# What an Alicyclobacillus PemK/MazF-family toxin asks of a small binder

The target is a type II toxin-antitoxin system PemK/MazF family toxin from Alicyclobacillus; the sequence may be one domain of it.

Target sequence: MKPSDTYWNLMNVRRGQIYLMKVQFSDLSGEKIRPVVVIGTDRVDDDVTVVFVTSSPPRLRYDVQITEWSVAGLLKPSTVRASKFLTVHKGRFLKPLGTLTDSDLQAVMTAVRSYLL

Starting binder, a minibinder of 68 residues: MTEKERYLLEGGRLIKEYFKALGLAKNNEIEVFIDDEDDGVYFLFSDGNRKQLDKKEFEKVLKKAKAQ

This is the structural model for those sequences.
């Protein structure tokens, strides 16, 4: 591995991990961020597919309430919005937050499959 | 940028200055971001700490920041 590699090139991103991710404003006047859960990876292009996390209670059909949010590294009781997903280059990640428990990840993946199929 | 987003960023900047005046960050650099889903703000500190204020917490802390 070359010494000039960036931090994101060295990241071992895996399903169930939680990151803070940048979301650009359309007018570029500021930046928004969102916590996201990794649900899929592509190591050829260093792409990751993520679902969005909110501190609001479930309100959409495919929302999943995270029961072990504190252990996962989230700061508040949280909901994963399985119907809101995006594929991005992992360089968009600002900071690792933690990892969902296996049971919460399974619930998220079930909701994602139900939404897509 | 919407009026809500402007309000959150402007309030967040006031709260950032309030946190700095209180001495809450060692390295003095605090970034303010909109929490896109929750009508709140995130603060990322250069030492790796973070704070997340939801709508209710944002309004409470903003009131304190304006009072000094």
């Amino acid at each position: 591995m070359k010494p000039s590699d960036t931090y994101w090139n060295l990241m071992n991103v895996r399903r169930g991990q939680i990151y803070l991710m940048k979301v650009q404003f359309s007018d570029l006047s500021g930046e928004k961020i969102r916590p996201v859960v990794v649900i899929g990876t592509d190591r050829v292009d260093d792409d990751v597919t993520v679902v969005f996390v909110t501190s609001s209670p479930p309100r959409l059909r495919y929302d999943v309430q995270i029961t072990e949010w504190s252990v996962a590294g989230l700061l508040k009781p949280s909901t994963v919005r399985a119907s809101k997903f995006l594929t991005v280059h992992k360089g968009r990640f600002l900071k690792p937050l933690g990892t969902l428990t296996d049971s919460d990840l399974q619930a998220v993946m079930t909701a994602v499959r139900s939404y897509l199929l | 940028m919407t009026e809500k987003e402007r309000y959150l960023l402007e309030g967040g900047r006031l709260i950032k200055e309030y946190f700095k005046a209180l001495g809450l960050a060692k390295n003095n650099e605090i970034e303010v971001f909109i929490d896109d889903e929750d009508d709140g703000v995130y603060f990322l500190f250069s030492d790796g700490n973070r704070k997340q204020l939801d709508k209710k917490e944002f309004e409470k802390v903003l009131k304190k920041a304006k009072a000094q």

The structures and the binding effects described here are all computed, and only experiments could confirm them.

## Helix 2 and the first strand

The first candidate carried E57S, in the binder's second helix, and it scored below the starting design. Glu57 had formed a salt bridge with the target's Lys76. The model gave no placement of the variant clear enough to show what Ser57 did instead. Serine is short and uncharged, so the likely cost was the loss of that charge pairing. The starting design remained the running best.

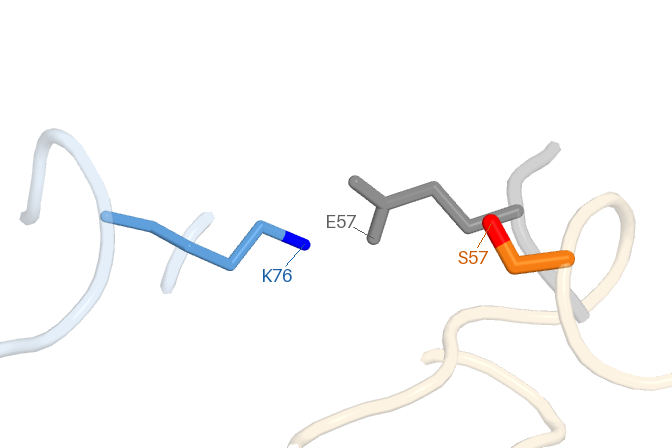
Close-up of E57S, with the old side chain in gray, the new one in orange and the target's Lys76 in blue. These views use one predicted model apiece and draw its polar contacts as dashes; the text follows the consensus of the predictions, so the two can differ.

The next candidate, D35N, changed a residue on the binder's first strand, and the calculation favored it over the running best. Asp35 had only grazed the target's Ile33. Asn35 still touched lightly, but now reached Ile33, Arg34 and Pro35. This slightly broader contact may have helped, though it is thin evidence: charge alone would have argued for keeping an acid near Arg34. D35N was carried forward.

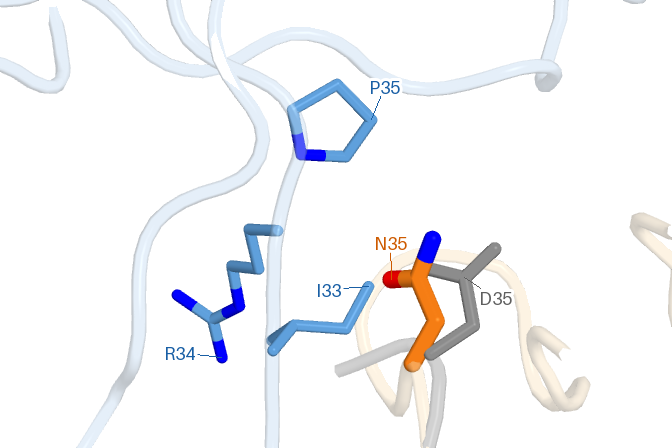
Close-up of D35N, with the target's Ile33, Arg34 and Pro35.

## The face of the binder's sheet

R50V, on the third strand, was tested on the D35N design, and its predicted affinity fell a long way. Arg50 had lain against the target's Leu75, Lys95 and Leu97 while its side chain hydrogen-bonded to the backbone of Gly73. No reliable placement emerged for the valine variant, so its own contacts cannot be read. Valine is much smaller and cannot hydrogen-bond through its side chain, which probably left much of this surface poorly covered. The mutation was dropped.

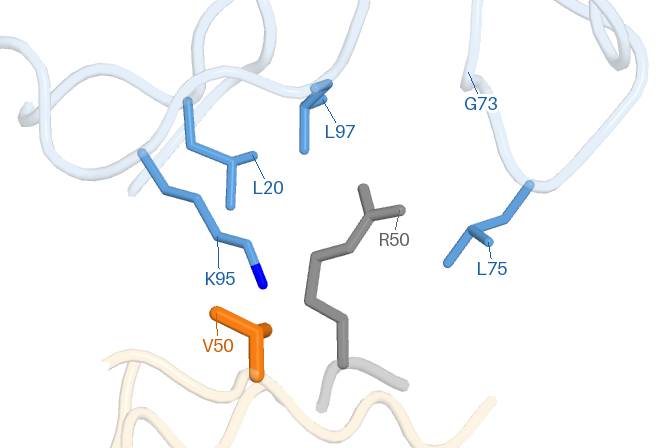
Close-up of R50V, with the target's Leu20, Gly73, Leu75, Lys95 and Leu97.

Y42H, on the second strand, was also strongly disfavored by the calculation. In the running best, Tyr42 rested against the target's Leu20 and Ile33, both hydrophobic. Histidine is smaller and more polar than tyrosine, so it was probably a poorer partner for that greasy patch. The model did not settle on a pose for this candidate either, and the explanation therefore rests on what was removed. Tyr42 stayed.

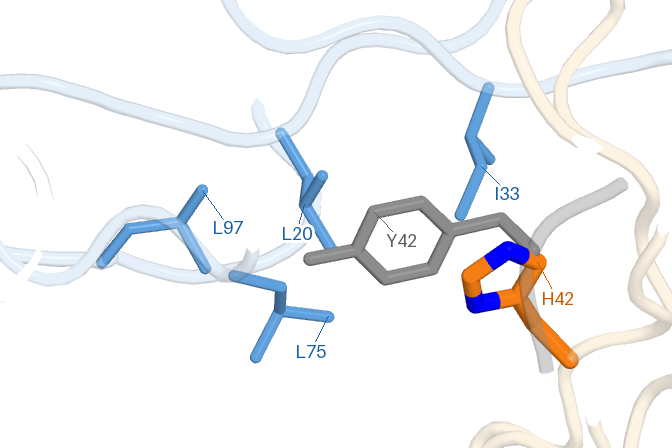
Close-up of Y42H, with the target's Leu20, Ile33, Leu75 and Leu97.

For I34F, on the first strand, the score again came out far below the running best. Ile34 had packed against the target's Phe25 and Lys32, while its backbone paired with the backbones of Glu31 and Ile33. The variant's position could not be modelled with confidence. Phenylalanine is bulkier than isoleucine, and one plausible reading is that the extra size did not fit beside this strand pairing. The running best was unchanged.

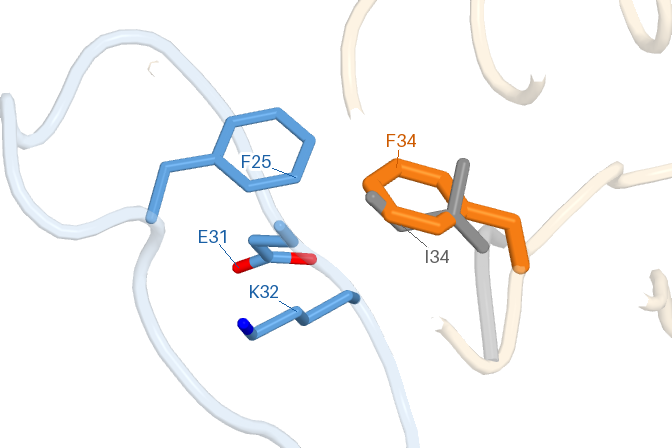
Close-up of I34F, with the target's Phe25, Glu31 and Lys32.

## The Lys76 corner and the third strand

D54E altered a loop residue near the target's Lys76, and it was inferior by the score, by a large margin. Asp54 had made only slight contact with Ser55 and Lys76. Glu54, one carbon longer, lay against Lys76 and formed a salt bridge with it. Judged on that residue alone, the change looks like a gain. Elsewhere, the binder's Gln52 lost its own contact with Lys76, but the contacts do not account for so large a drop. Asp54 was retained.

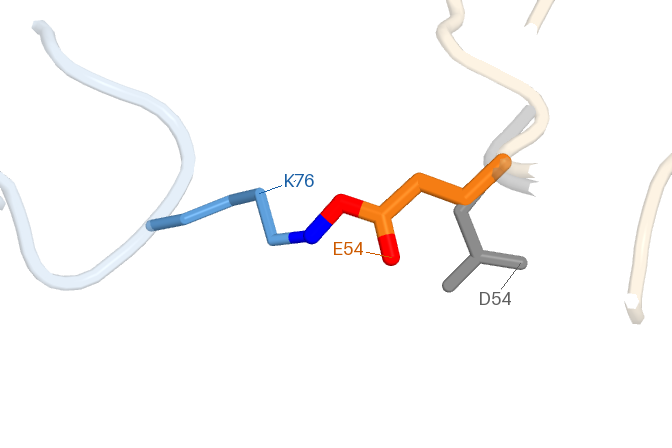
Close-up of D54E, with the old binder laid onto the new pose and the target's Lys76 shown.

K51M, on the third strand, scored above the running best. Lys51 had just brushed the target's Leu75, and Met51 did no more than that. A neutral, hydrophobic side chain may simply be better company for a leucine than a charged one. Farther away, the binder's Glu29 came to rest on the target's Pro3, and Glu31 on Lys2 and Pro3. In exchange, Met1 lost a backbone hydrogen bond to Asp27, and Glu5 and Ile34 lost contact with Phe25. Whether these distant shifts mattered cannot be told. K51M joined D35N in the running best.

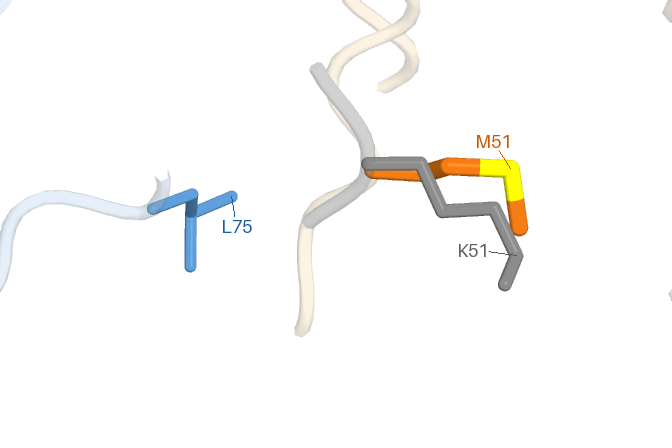
Close-up of K51M, with the target's Leu75.

## The second strand beside Ser55

G40E placed an acidic side chain on the second strand, where there had been none, and predicted affinity rose sharply. Gly40 had made no lasting contact with the target. Glu40 hydrogen-bonded to the target's Ser55, a new polar link that probably contributed to the gain. Around it, the binder's Leu44 came against Lys95 and Asp54 against Lys76, while Glu37 lost a salt bridge with Arg81 and Asp38 a hydrogen bond to Ser56. G40E was kept, so the running best now held D35N, K51M and G40E.

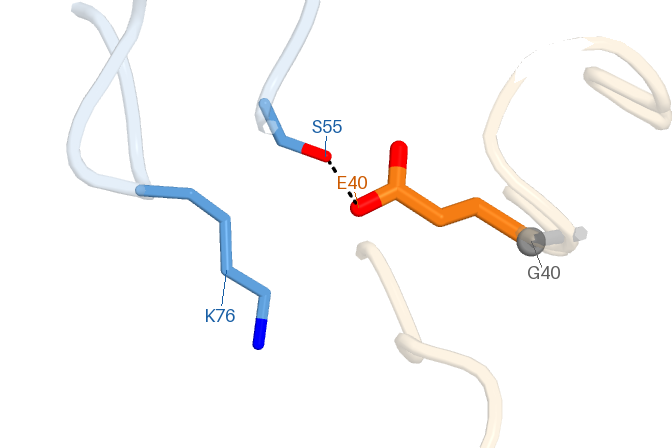
Close-up of G40E, with the target's Ser55 and Lys76.

## Large side chains on the sheet, and its edge near Pro3

F33M, on the first strand, left the score essentially level with the running best. Phe33 had covered the target's Ser4, Gly30, Glu31, Ile33 and Leu94. Met33 kept the contacts with Glu31, Ile33 and Leu94 but gave up those with Ser4 and Gly30, and the binder's Leu44 moved off Lys95. Methionine is also large and hydrophobic, which may be why so little changed. With no gain to justify it, the mutation was not carried forward.

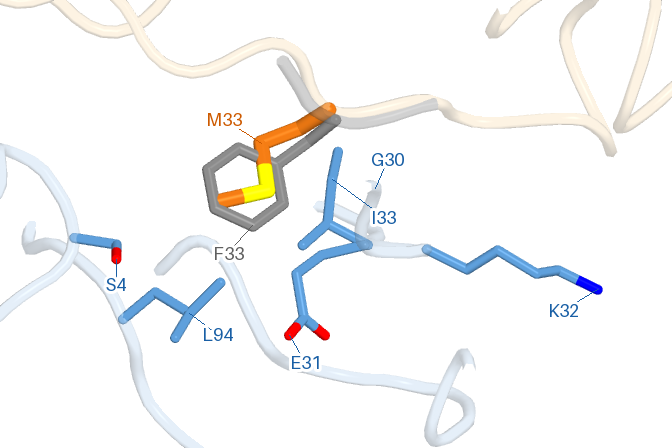
Close-up of F33M, with the target's Ser4, Gly30, Glu31, Lys32, Ile33 and Leu94.

R50W returned to the third strand, and the calculation put it about even with the running best. Arg50 at this stage packed on the target's Leu75 and Leu97 and hydrogen-bonded to the backbone of Gly73. Trp50 gave up the hydrogen bond but covered Leu75, Lys95 and Leu97. Its broad aromatic surface probably made up for the lost polar contact, something the smaller valine could not do. Asp38 regained its hydrogen bond to Ser56, while Glu29 left Pro3 and Phe33 left Ser4. Arg50 was retained.

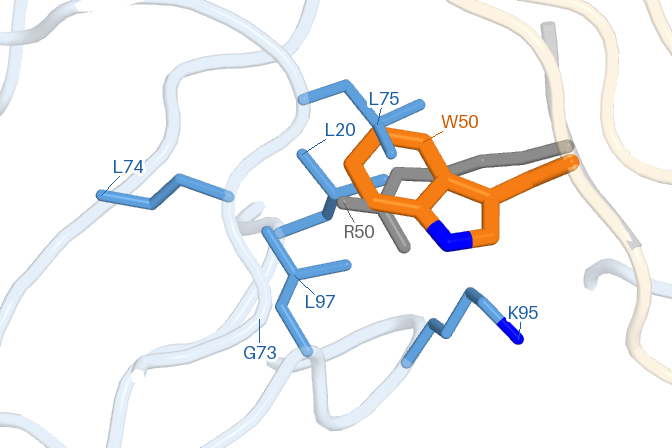
Close-up of R50W, with the target's Leu20, Gly73, Leu74, Leu75, Lys95 and Leu97.

F45Y, on the second strand, made no real difference to predicted affinity. Phe45 met the target's Pro3 only in passing, and so did Tyr45. A hydroxyl added to a ring this lightly engaged would be expected to matter little. The binder's Asp54 lost its contact with Lys76, without a visible penalty in the score. The running best stood.

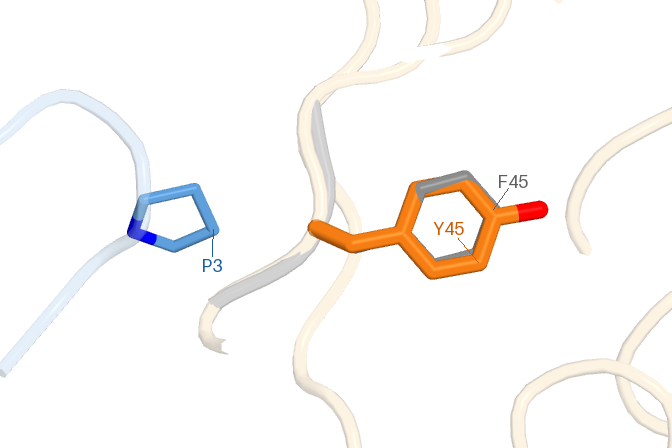
Close-up of F45Y, with the target's Pro3.

## Helix 1 and the binder's loops

E5K reversed a charge on the first helix, and the result was inferior by the score. Glu5 had packed on the target's Lys32 and formed a salt bridge with it. Lys5 still lay against Lys32, but its salt bridge was now with Asp27. Placing one positive side chain against another was probably unfavorable, even with a new acidic partner. The binder also lost a salt bridge from Asp36 to Arg34, along with the contacts of Leu44 with Lys95 and Ser46 with Pro3. Glu5 was kept.

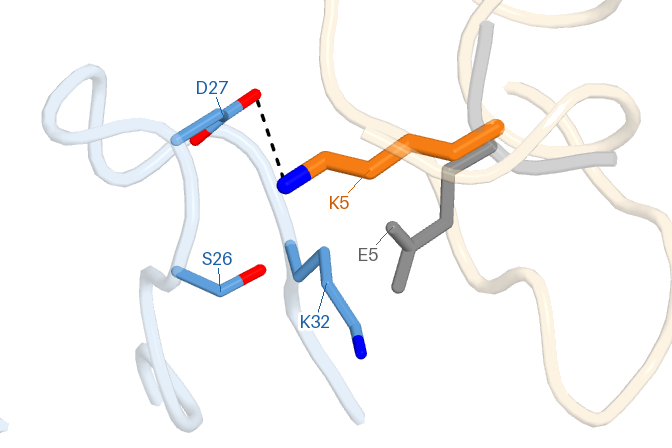
Close-up of E5K, with the target's Ser26, Asp27 and Lys32.

S46E, in a loop, scored level with the running best. Ser46 had sat against the target's Pro3, whereas Glu46 only skimmed it, and the binder's Glu29 also came away from that proline. Pro3 offers no charge for a glutamate to pair with, so the longer acidic side chain had little obvious to gain there. The loss of these contacts did not register in the score. Ser46 stayed.

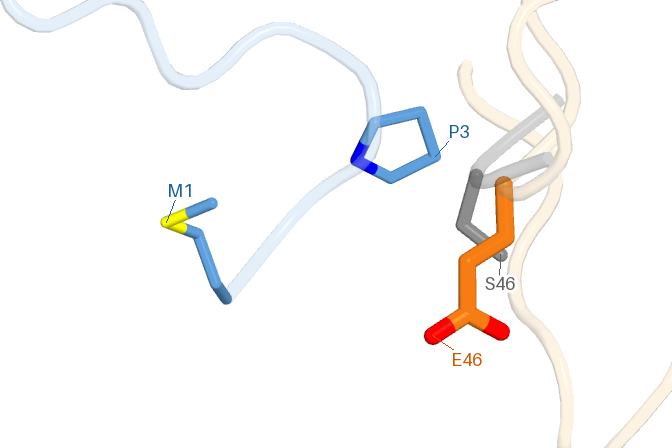
Close-up of S46E, with the target's Met1 and Pro3.

Q52N, on the third strand, was disfavored by the calculation. Gln52 had packed against the target's Lys76. Asn52 turned up against Leu75 instead, and its backbone, not its side chain, hydrogen-bonded to Lys76. Asparagine carries the same amide group on a shorter chain, so reduced reach toward Lys76 is a reasonable explanation. The binder's Leu44 also lost contact with Lys95. Gln52 remained in the running best.

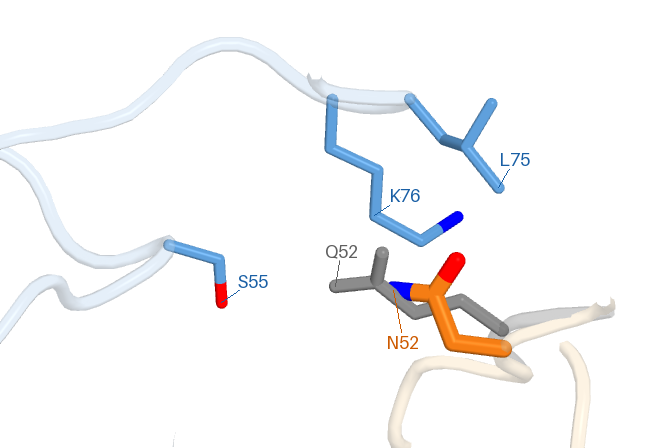
Close-up of Q52N, with the target's Ser55, Leu75 and Lys76.

E37Q, in a loop, fell far below the running best. Glu37 had rested on the target's Arg34; Gln37 lay on Pro35. Losing a negative charge beside an arginine probably hurt, but the whole binder also shifted on the target, so the effect of the side chain cannot be separated from that movement. Met1 gained contact with Phe25, while Leu9 lost Glu31, and Glu29 and Glu31 both lost Pro3. Glu37 was retained.

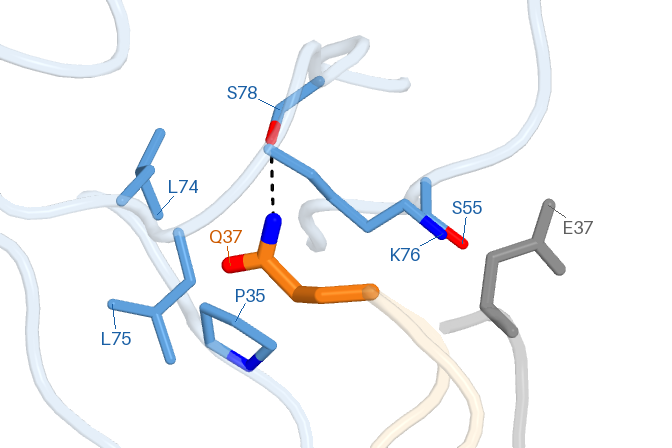
Close-up of E37Q, with the old binder laid onto the new pose and the target's Pro35, Ser55, Leu74, Leu75, Lys76 and Ser78 shown.

## Phe33 and Glu40 revisited

F33S scored below the running best. Of the broad surface covered by Phe33, Ser33 kept only the target's Ile33. A small, polar side chain could not be expected to fill the space of an aromatic ring, and methionine's better showing here agrees with that. The binder's Glu29 and Glu31 also left Pro3, and Glu31 lost a hydrogen bond to the backbone of Ser4. The mutation was set aside.

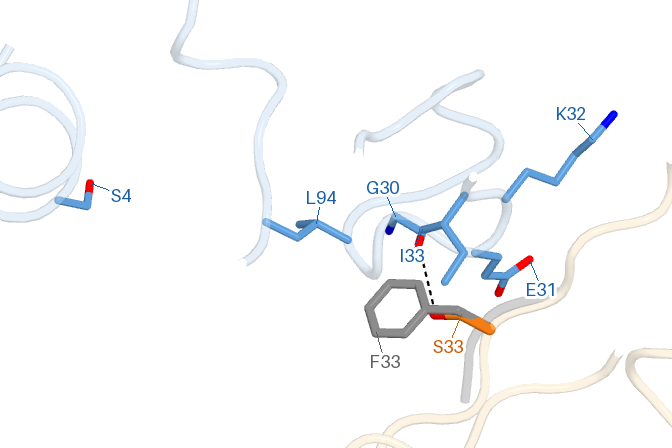
Close-up of F33S, with the target's Ser4, Gly30, Glu31, Lys32, Ile33 and Leu94.

With F33N, predicted affinity fell as well. Asn33 touched the target's Glu31 and Ile33 but no longer reached Ser4, Gly30 or Leu94. Asparagine is larger than serine but still polar, which suggests that this site needs hydrophobic bulk. Leu9 lost contact with Glu31, Glu31 with Ser4, and Leu44 with Lys95. Phe33 stayed in place.

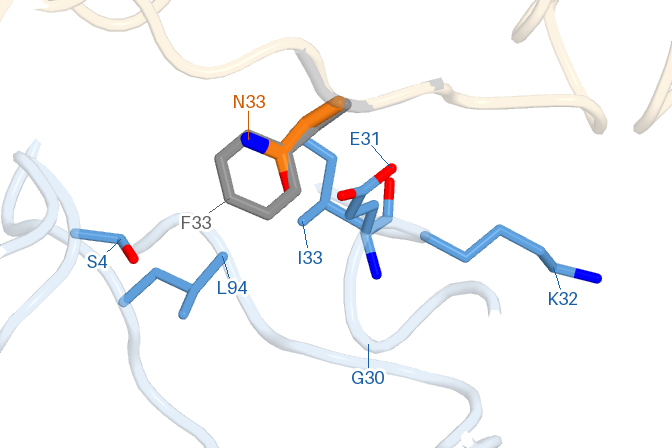
Close-up of F33N, with the target's Ser4, Gly30, Glu31, Lys32, Ile33 and Leu94.

E40Q, on the second strand, was strongly disfavored against the running best. Glu40 had hydrogen-bonded to the target's Ser55. Glutamine is nearly the same size and can also hydrogen-bond, so the missing negative charge is the obvious suspect. Yet the modelled variant had no dependable pose, and the known contact with Ser55, a neutral residue, does not explain so large a loss. Glu40 was kept.

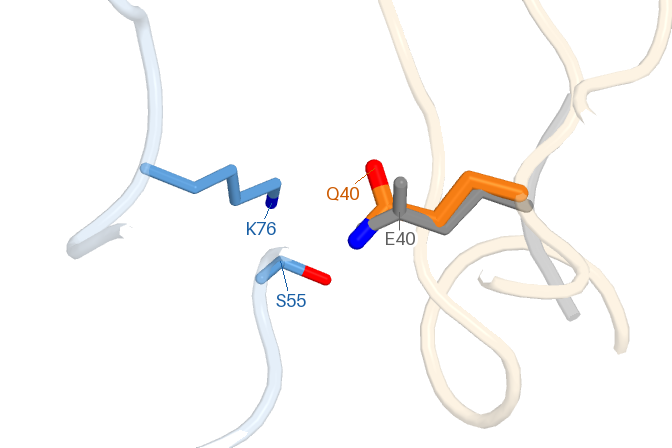
Close-up of E40Q, with the variant laid onto the earlier design's pose and the target's Ser55 and Lys76 shown.

E40S was also inferior by the score. Ser40 made no lasting contact with the target, so the hydrogen bond to Ser55 was gone, probably because serine is too short to replace glutamate here. Asn35 gained contact with Arg34, Glu37 a hydrogen bond to Thr54, and Met1 contact with Phe25. Against these, Asp38 lost its packing on Thr54, Leu44 on Lys95 and Asp54 on Lys76. The running best was unchanged.

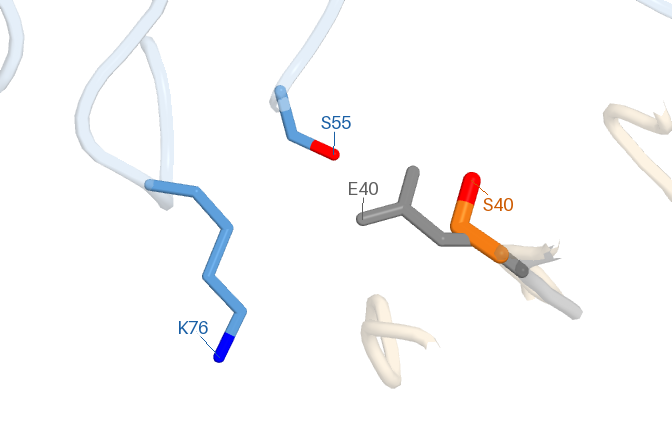
Close-up of E40S, with the target's Ser55 and Lys76.

## The whole interface

The overall best was the design carrying D35N, K51M and G40E, which scored far above the starting design.

Final binder sequence: MTEKERYLLEGGRLIKEYFKALGLAKNNEIEVFINDEDDEVYFLFSDGNRMQLDKKEFEKVLKKAKAQ

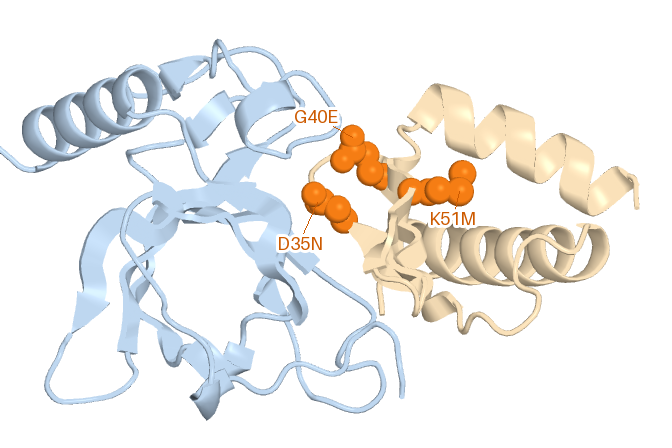
The whole final complex, with the target in pale blue, the binder in pale orange and the side chains that differ from the start as orange spheres.

## What this target wants from a binder

The predictions favor a hydrophobic center with well-placed charges around it. At position 33, large hydrophobic side chains suit the surface around the target's Ile33 and Leu94: phenylalanine and methionine scored alike, while serine and asparagine fell behind. Position 42 favors tyrosine over histidine against Leu20 and Ile33. Position 34 favors isoleucine over phenylalanine, so added bulk is not always welcome. At position 50, arginine and tryptophan both served to cover Leu75 and Leu97, whereas valine did not.

Around this center, acids are favored near the target's basic residues: Glu5 by Lys32, Glu37 by Arg34 and Glu57 by Lys76. Replacing any of them lowered the score, although a shifted pose clouds the case of Glu37. Glu40, beside Ser55, outscored glycine, glutamine and serine, but its hydrogen bond alone does not explain by how much.

Length matters too. Gln52 was favored over the shorter asparagine, and Asp54 over the longer glutamate, even though the latter gained a salt bridge with Lys76. An added contact is therefore no guarantee of a better score. Lightly engaged positions can still help, as Asn35 and Met51 did, for reasons the contacts only partly show. Positions 45 and 46, near Pro3, tolerated the changes tried.

The predictions advise against small or polar residues at position 33, a positive charge at position 5, and loss of the acid at positions 37, 40 or 57.